# Side-Chain Substitutions in a Minibinder for a DUF4442 Protein

The target was a DUF4442 domain-containing protein from Agrobacterium vitis.

Target sequence: MVDLFKLLKNPGYLPRNIRYKIFNIILGRYSIYFRTNRLKVVDVTSNEVVIALKNHRRLRDRQGCVHAMASSLACEYAAGVLVAQHVIDKASLVVKNVHVNFRKRPVGSIKAFAGLHQDEIASIGKSARGELSVAVHVVDSLGKRVIDGCVVVVWRPPKPS

Starting binder sequence: GYKRIEVYIPSKEEFFRYLFKALDDVTVESLTLTYPDEEKPGKPDNHETAGVLYIDEDGEKWALKVIVN

This is the structural model for those sequences.
């Protein structure tokens, strides 16, 4: 995971769009749910990750909206990628739970946002073991905030081999 | 409290496929998806549980415990 973030921090050889395309291809090879649900990481900063999800036929509920589970997965991955930037090398990272509230029916495609404050970021790097509740929200194609919640992410030392 | 349902699937790969199908016809107000803690192997349900989905729908509360057969 940490080596993938070095790709995004490239010193300027590759254009941004190509770096993100490669990042998403590699990430999709390690998570079938990421790839089959057509999730795309579109922005990574130290304090925010944005994942885009198109309103594709396979991801629609019966009312034509992006399915609730697809939106929840987008939040989960956004939070996981965000925390993964800051964990100590070779730390194991898992999601403990995802909690989301559906405020409005989304129109069209969506973007999921995960964010951390600087004091939260600092706490991740202080120990090999910890847990954090990451704030998440989803914006639809009309710019409306349609979902909000949190994702609890846990990091732990790698198991001894 | 939550109305509790246990669901059995043939493998972990079916977990999200099942959740997508279960929620396809449902308008949810909120959901919570809880994953088992791999560091606590002494609990039999945690060894075989793929996850628990808690749903709040129009005043009705459901807990779907999804178990790998």
């Amino acid at each position: 995971m940490v080596d993938l973030f070095k790709l995004l921090k490239n010193p300027g050889y590759l254009p941004r769009n190509i770096r993100y395309k490669i990042f998403n291809i590699i990430l999709g090879r390690y998570s079938i749910y990421f790839r089959t649900n057509r999730l795309k990481v579109v922005d990574v900063t130290s304090n925010e990750v944005v994942i885009a999800l198109k309103n594709h036929r396979r991801l629609r509920d019966r009312q034509g909206c992006v399915h609730a589970m697809a939106s929840s997965l987008a939040c989960e991955y956004a939070a996981g990628v965000l925390v993964a930037q800051h964990v100590i090398d070779k730390a194991s990272l898992v999601v403990k739970n995802v909690h989301v509230n559906f405020r409005k029916r989304p129109v069209g495609s969506i973007k999921a946002f995960a964010g951390l404050h600087q004091d939260e970021i600092a706490s991740i790097g202080k120990s090999a073991r910890g847990e954090l509740s990451v704030a998440v929200h989803v914006v639809d194609s009309l710019g409306k905030r349609v979902i909000d919640g949190c994702v609890v992410v846990v990091w732990r030392p790698p198991k001894p081999s | 409290g939550y109305k509790r349902i246990e669901v059995y699937i043939p493998s972990k790969e079916e977990f999200f496929r099942y959740l997508f199908k279960a929620l396809d016809d449902v308008t949810v107000e909120s959901l919570t998806l809880t994953y088992p803690d791999e560091e606590k192997p002494g609990k039999p349900d945690n060894h075989e549980t793929a996850g628990v989905l808690y749903i709040d729908e129009d005043g009705e509360k459901w807990a779907l415990k999804v178990i790998v057969n």

Every structure, gain, loss and tie described here was a computational estimate rather than a measurement.

## 1. Positions 26 and 33

With V to T at position 26 and L to I at position 33, the predicted interface was worse than that of the running best, initially the starting design.

Binder residue 33 sat in the second strand, pairing backbone to backbone with target V98. Isoleucine kept that pairing, packed against target M69 and hydrogen-bonded through the backbone with target N97. In the preceding loop, V26 had made no lasting contact, and threonine only grazed target R105. These contacts did not explain the decline, and neither substitution could be blamed individually.

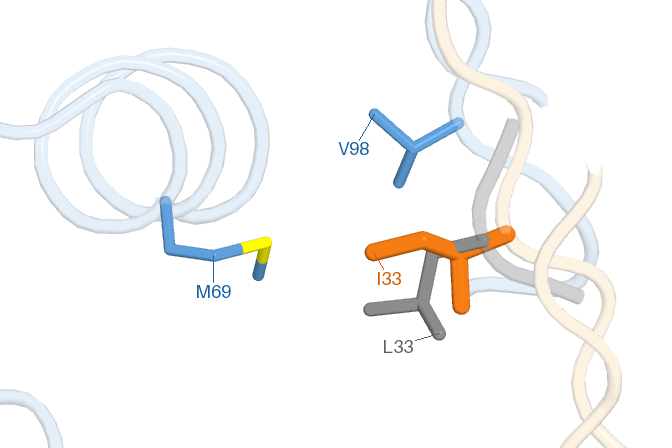
L to I at position 33 beside target M69 and V98, with the old side chain gray, the new one orange and target residues blue. Dashes in these pictures mark polar contacts in a single prediction; some don't hold up in repeat predictions, and the text doesn't count them.

## 2. Positions 14 and 31

For E to D at position 14 and L to D at position 31, predicted binding was much lower, and no reliable pose emerged.

Binder E14, in the first helix, had no persistent target contact. L31, in the second strand, had paired with the backbone of target V100 and packed against V100 and F102. Burying a charge among such nonpolar groups is costly, which made D31 the likelier cause.

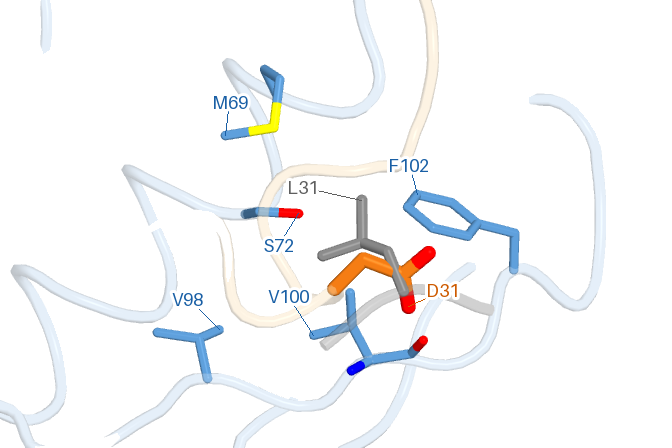
L to D at position 31, overlaid on the earlier design's pose, with target M69, S72, V98, V100 and F102.

## 3. Positions 14 and 28

It seemed that E to Q at position 14 and V to S at position 28, when placed in the running best, were unfavorable to predicted binding.

Like the glutamate, binder Q14 made no steady contact. V28, in the second strand, had rested against target F102, whereas the smaller, polar serine scarcely reached it. Binder L23 also lost its packing on target M69. Reduced nonpolar contact was a plausible explanation.

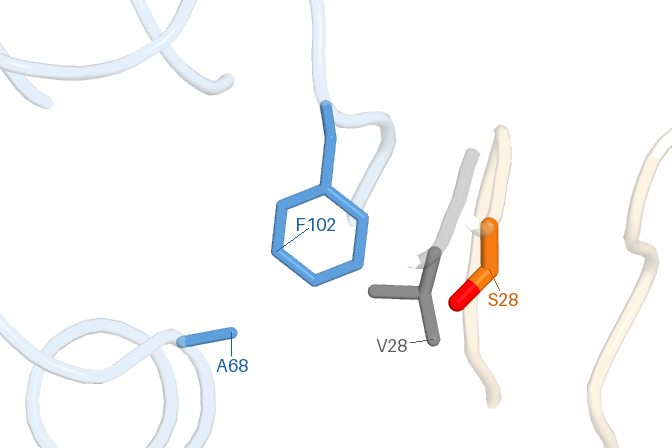
V to S at position 28, with target A68 and F102.

## 4. Positions 23 and 31

Given L to D at position 23 and L to Y at position 31, the binder was expected to bind far worse.

The candidate could not be placed confidently on the target. Binder L23, at the end of the first helix, had packed on target M69, and aspartate offered that nonpolar side chain a charge instead. Tyrosine at 31 may have been too bulky for the space beside target V100 and F102. Either substitution could have been enough.

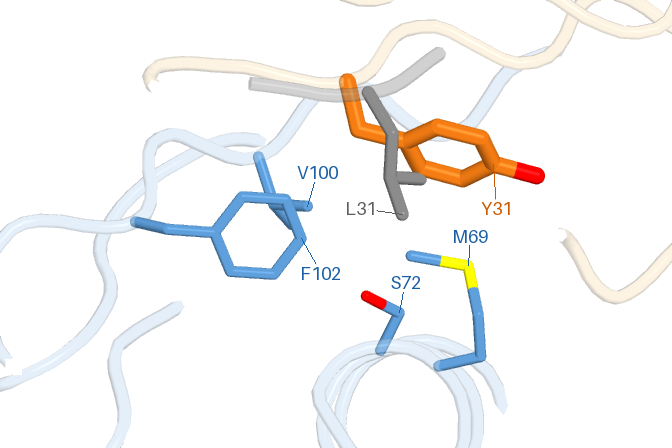
L to Y at position 31, with target M69, S72, V100 and F102.

## 5. Positions 14 and 19

The candidate with E to R at position 14 and L to K at position 19 was predicted to bind much less tightly than the running best.

Its pose was uncertain. Binder L19 lay about one helical turn from L23 and also packed on target M69. Lysine probably brought an unwelcome charge into this hydrophobic cluster. Position 14 had no contact to lose, although an indirect effect of arginine remained possible.

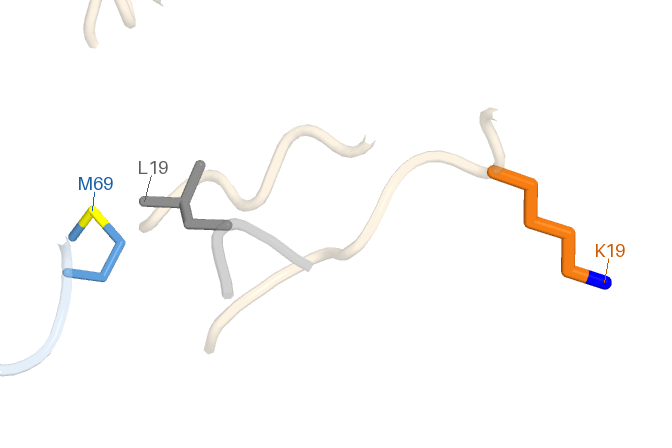
L to K at position 19, overlaid on the earlier design's pose, with target M69.

## 6. Positions 15 and 16

With F to Y at position 15 and F to L at position 16, the predicted interface was far worse than that of the running best.

No dependable complex was obtained. Of these neighbors in the binder's helix, F15 had made no steady target contact, while F16 had spanned target Y33, M69 and L73. Leucine is hydrophobic but may have been unable to cover the surface that the ring did. The added hydroxyl at 15 might also have disturbed the binder's own packing.

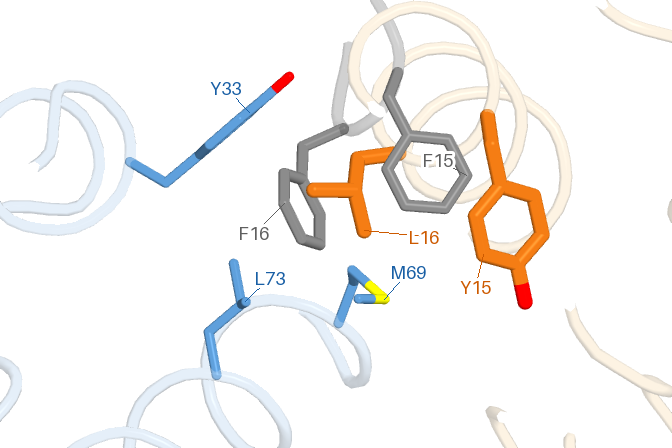
F to L at position 16 and F to Y at position 15, with target Y33, M69 and L73.

## 7. Positions 14 and 35

For E to L at position 14 and Y to T at position 35, computed binding fell sharply, leaving no trustworthy pose.

Binder Y35, in the second strand, had hydrogen-bonded to target E76, packed on E76 and V95, and paired with the backbone of K96. Threonine suits strands and has a hydroxyl, but lacks tyrosine's reach and flat surface. That loss seemed a likelier cause than the substitution at the noncontacting position 14.

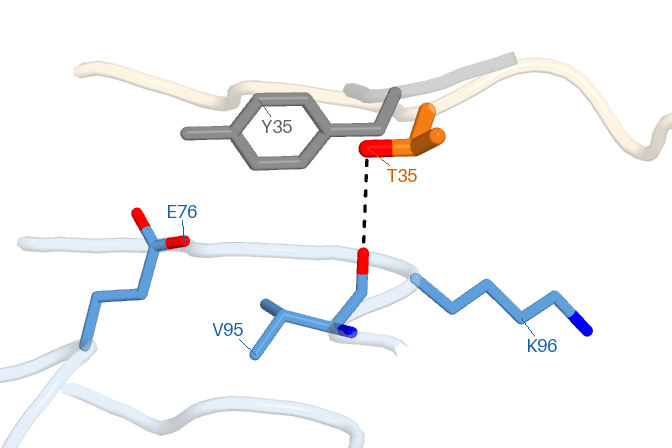
Y to T at position 35, with target E76, V95 and K96.

## 8. Positions 31 and 39

Placed in the running best, L to Q at position 31 and E to L at position 39 appeared strongly unfavorable to modelled binding.

The binding mode was unresolved. Glutamine put a polar amide where binder L31 had met target V100 and F102. Binder E39, in the loop after the strand, had formed salt bridges with target R129 and R156, which leucine cannot make. Both substitutions plausibly mismatched their surroundings.

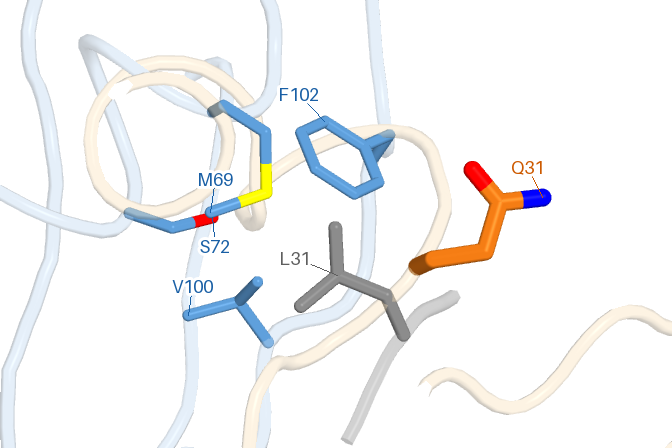
L to Q at position 31, overlaid on the earlier design's pose, with target M69, S72, V100 and F102.

## 9. Positions 29 and 39

If given E to S at position 29 and E to W at position 39, the binder was predicted to bind much worse.

Again there was no convincing pose. Binder E29, in the second strand, had held target F102 through backbone hydrogen bonding, which serine could in principle preserve. Tryptophan at 39 removed the charge facing target R129 and R156. Together with the previous candidate, this suggested a need for an acid there, though neither tested it alone.

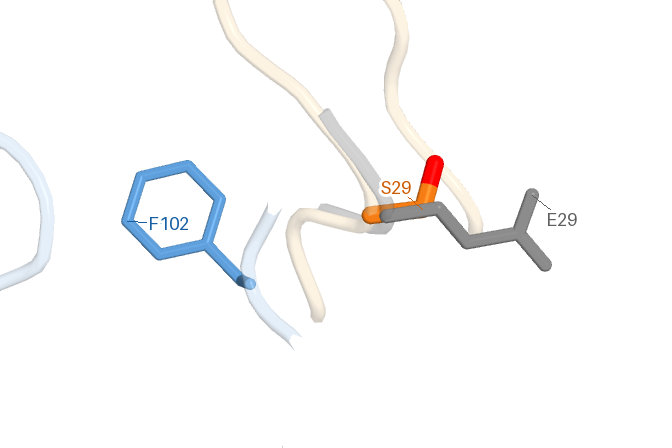
E to S at position 29, with target F102.

## 10. Positions 23 and 34

The candidate carrying L to S at position 23 and T to H at position 34 was computed to bind far less tightly than the running best.

It found no well-defined placement. Serine, like aspartate before it, took away the leucine surface that had covered target M69. Binder T34 had only brushed target K96 and N97, but threonine favors strand conformations, so its replacement may have mattered too.

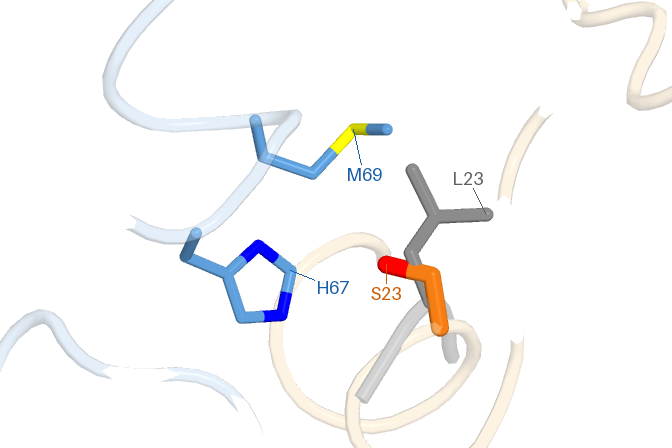
L to S at position 23, with target H67 and M69.

## 11. Positions 15 and 34

With F to H at position 15 and T to S at position 34, the modelled interface was much poorer than that of the running best.

Binder S34 gained a hydrogen bond to target N97, and binder L33 now packed on target M69. However, binder D24 lost its salt bridge to target R62, and binder L31 lost its packing on target V100. Position 15 still made no steady contact. Both candidates replacing F15 fared badly, as did both replacing T34, so these residues perhaps supported the binder's shape. A new hydrogen bond was no guarantee of improvement.

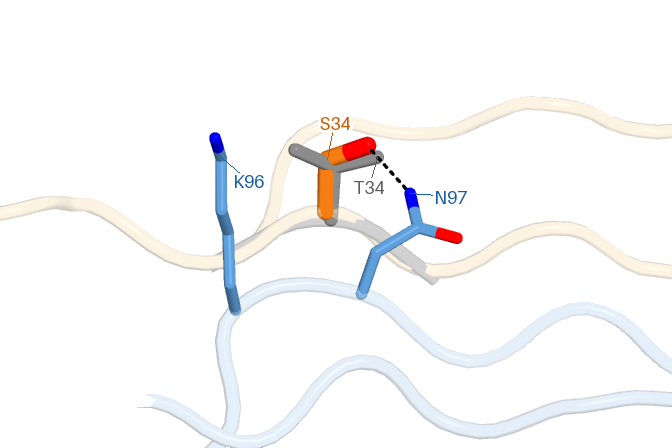
T to S at position 34, with target K96 and N97.

## 12. Positions 13 and 24

For E to K at position 13 and D to Y at position 24, predicted binding was higher, and this candidate became the running best.

In the loop after the binder's helix, D24 had packed on target R62 and formed a salt bridge with it. Tyrosine gave up that charge pairing but packed on both D61 and R62 and made a backbone-to-backbone hydrogen bond with R62. Binder V28 also gained packing on target A68. An aromatic ring can lie well against arginine, so the broader contact probably helped. Helix residue 13 only grazed target Y33 before and after, but its charge reversal could also have contributed.

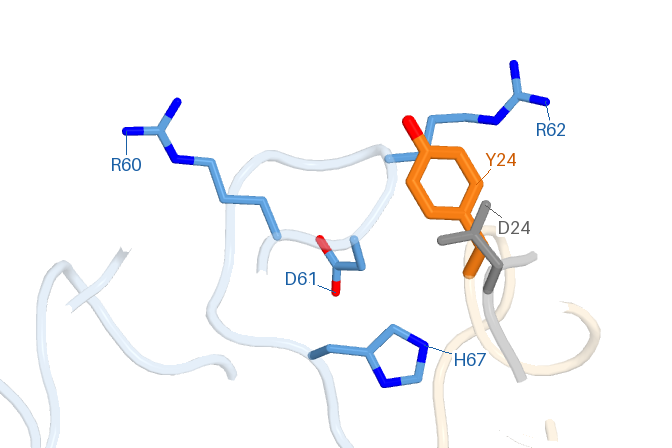
D to Y at position 24, with target R60, D61, R62 and H67.

## 13. Positions 29 and 33

It seemed that E to M at position 29 and L to I at position 33 together favored predicted binding. Both were carried forward, with K13 and Y24, as the new running best.

Binder M29 kept the backbone pairing with target F102. I33 kept its backbone bonds to target N97 and V98 and added packing on target M69, as did binder L31. Target R62 exchanged its salt bridge with binder D25 for one with binder E57. Fuller packing around M69 may have helped, but I33 had made the same contacts in the first candidate, which lost. Its value perhaps depended on context, or methionine supplied the gain.

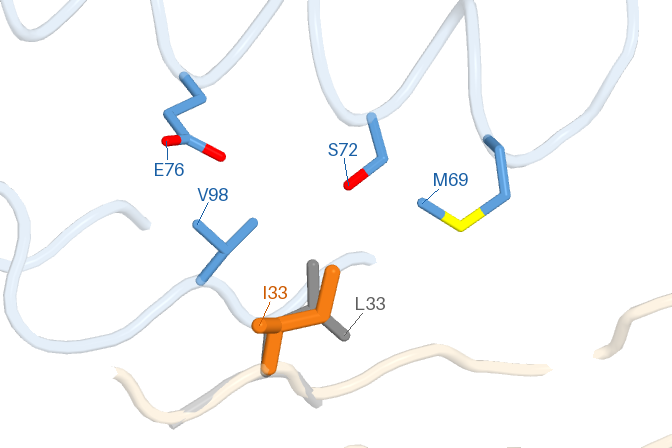
L to I at position 33, with target M69, S72, E76 and V98.

## 14. Positions 31 and 38

Given L to I at position 31 and E to P at position 38, the binder was expected to bind far worse than the running best.

Binder I31 kept its backbone bond to target V100 and its packing on F102, but no longer packed on M69 or V100. Loop residue 38 only skimmed target V94 and R156 in either form. The binder's helix gained contacts with target Y33, and F16 replaced F20 against target L73, while binder V28 and I33 lost their packing on target A68 and M69. The binder appeared to have shifted, through either isoleucine's branching or proline's constraint on the backbone.

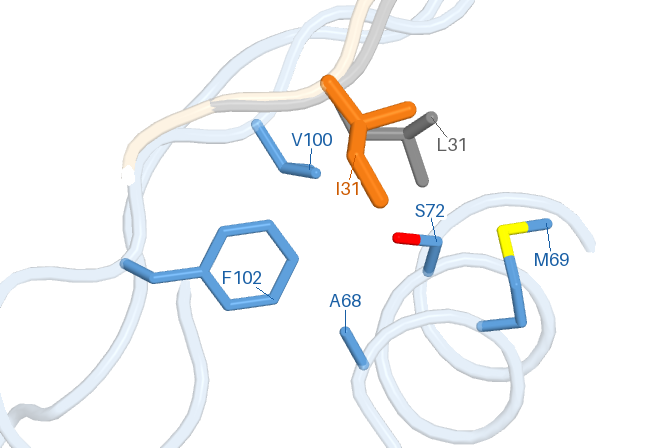
L to I at position 31, with target A68, M69, S72, V100 and F102.

## 15. Positions 25 and 31

The candidate with D to S at position 25 and L to I at position 31 was predicted to bind about as tightly as the running best, which was retained.

Here binder I31 packed on target A68, M69 and F102 and kept its backbone bond to V100. Serine at loop position 25 had only slight contact with target R62, but the aspartate had already lost its salt bridge there. Isoleucine at 31 could evidently be tolerated, which turned suspicion for the previous result toward P38.

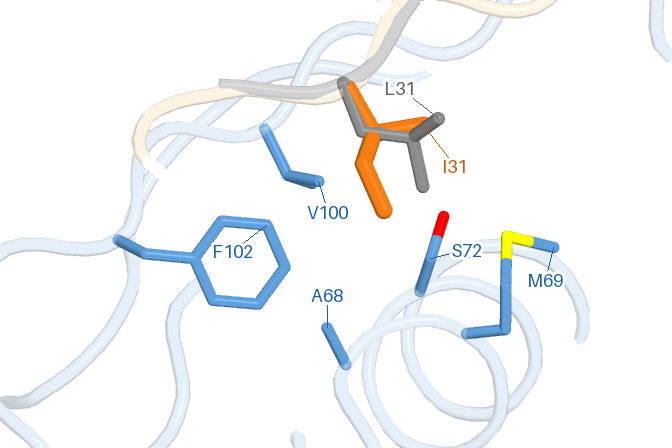
L to I at position 31, shown among target A68, M69, S72, V100 and F102.

## 16. Positions 29 and 38

With M to E at position 29 and E to P at position 38, the predicted interface was far worse than that of the running best.

Binder E29 preserved the backbone pairing with target F102, and P38 only grazed target R156. The binder's helix again gained contacts, with target Y33, N37 and L73, but the packing of binder V28 on target A68 and the salt bridge from binder E57 to target R62 disappeared. Both proline candidates fared badly, suggesting a distorted loop, although losing methionine may have added to this decline.

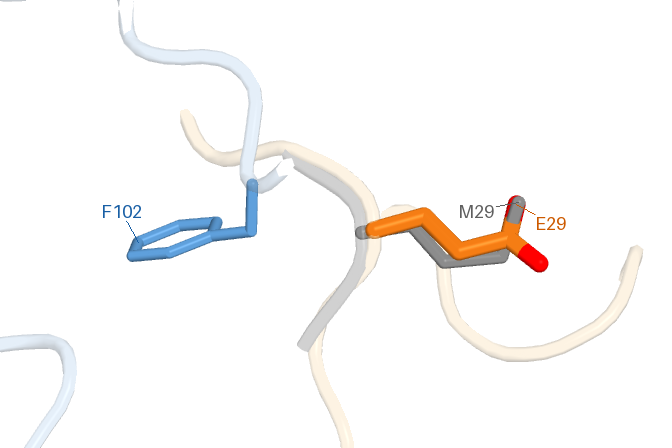
M to E at position 29, with target F102.

## What the predictions favored

The best design overall was candidate 13, predicted to bind far better than the start and with a confidently modelled interface. It carried E to K at position 13, D to Y at position 24, E to M at position 29 and L to I at position 33.

Final binder sequence: GYKRIEVYIPSKKEFFRYLFKALYDVTVMSLTITYPDEEKPGKPDNHETAGVLYIDEDGEKWALKVIVN

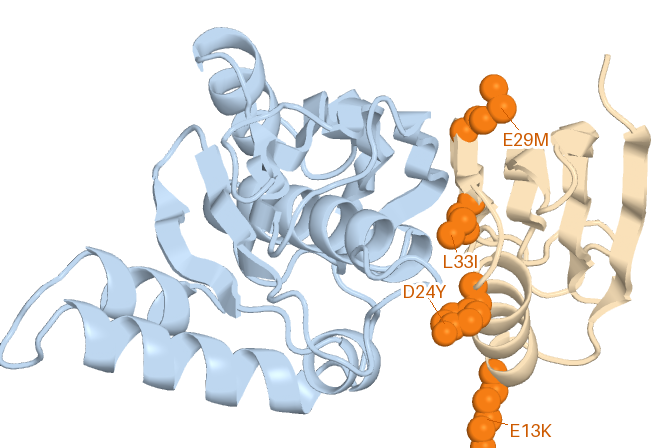
The whole final complex, with the target pale blue, the binder pale orange and side chains differing from the start as orange spheres.

The predictions favored a binder strand paired with target K96, V98, V100 and F102, alongside a hydrophobic cluster around target M69. Binder F16, L19, F20 and L23 supplied the helical side of that cluster, with F20 also meeting target H67, A70 and L73. In the strand, the preferred side chains were valine at 28, leucine or isoleucine at 31 and, together with M29, isoleucine at 33.

Around this core, the models favored tyrosine at 35 for target E76, acids at 37 and 39 for target R156, with E39 also reaching R129, and tyrosine at 24 against target D61 and R62. Binder E57 supplied a charge partner for R62.

The predictions argued against polar or charged residues at binder positions 19, 23, 28 and 31, a bulky ring at 31, smaller residues at 16 and 35, proline at 38 and loss of the acid at 39. They also counseled caution in replacing F15 or T34. Because every candidate combined two substitutions, each single-position preference remained an inference.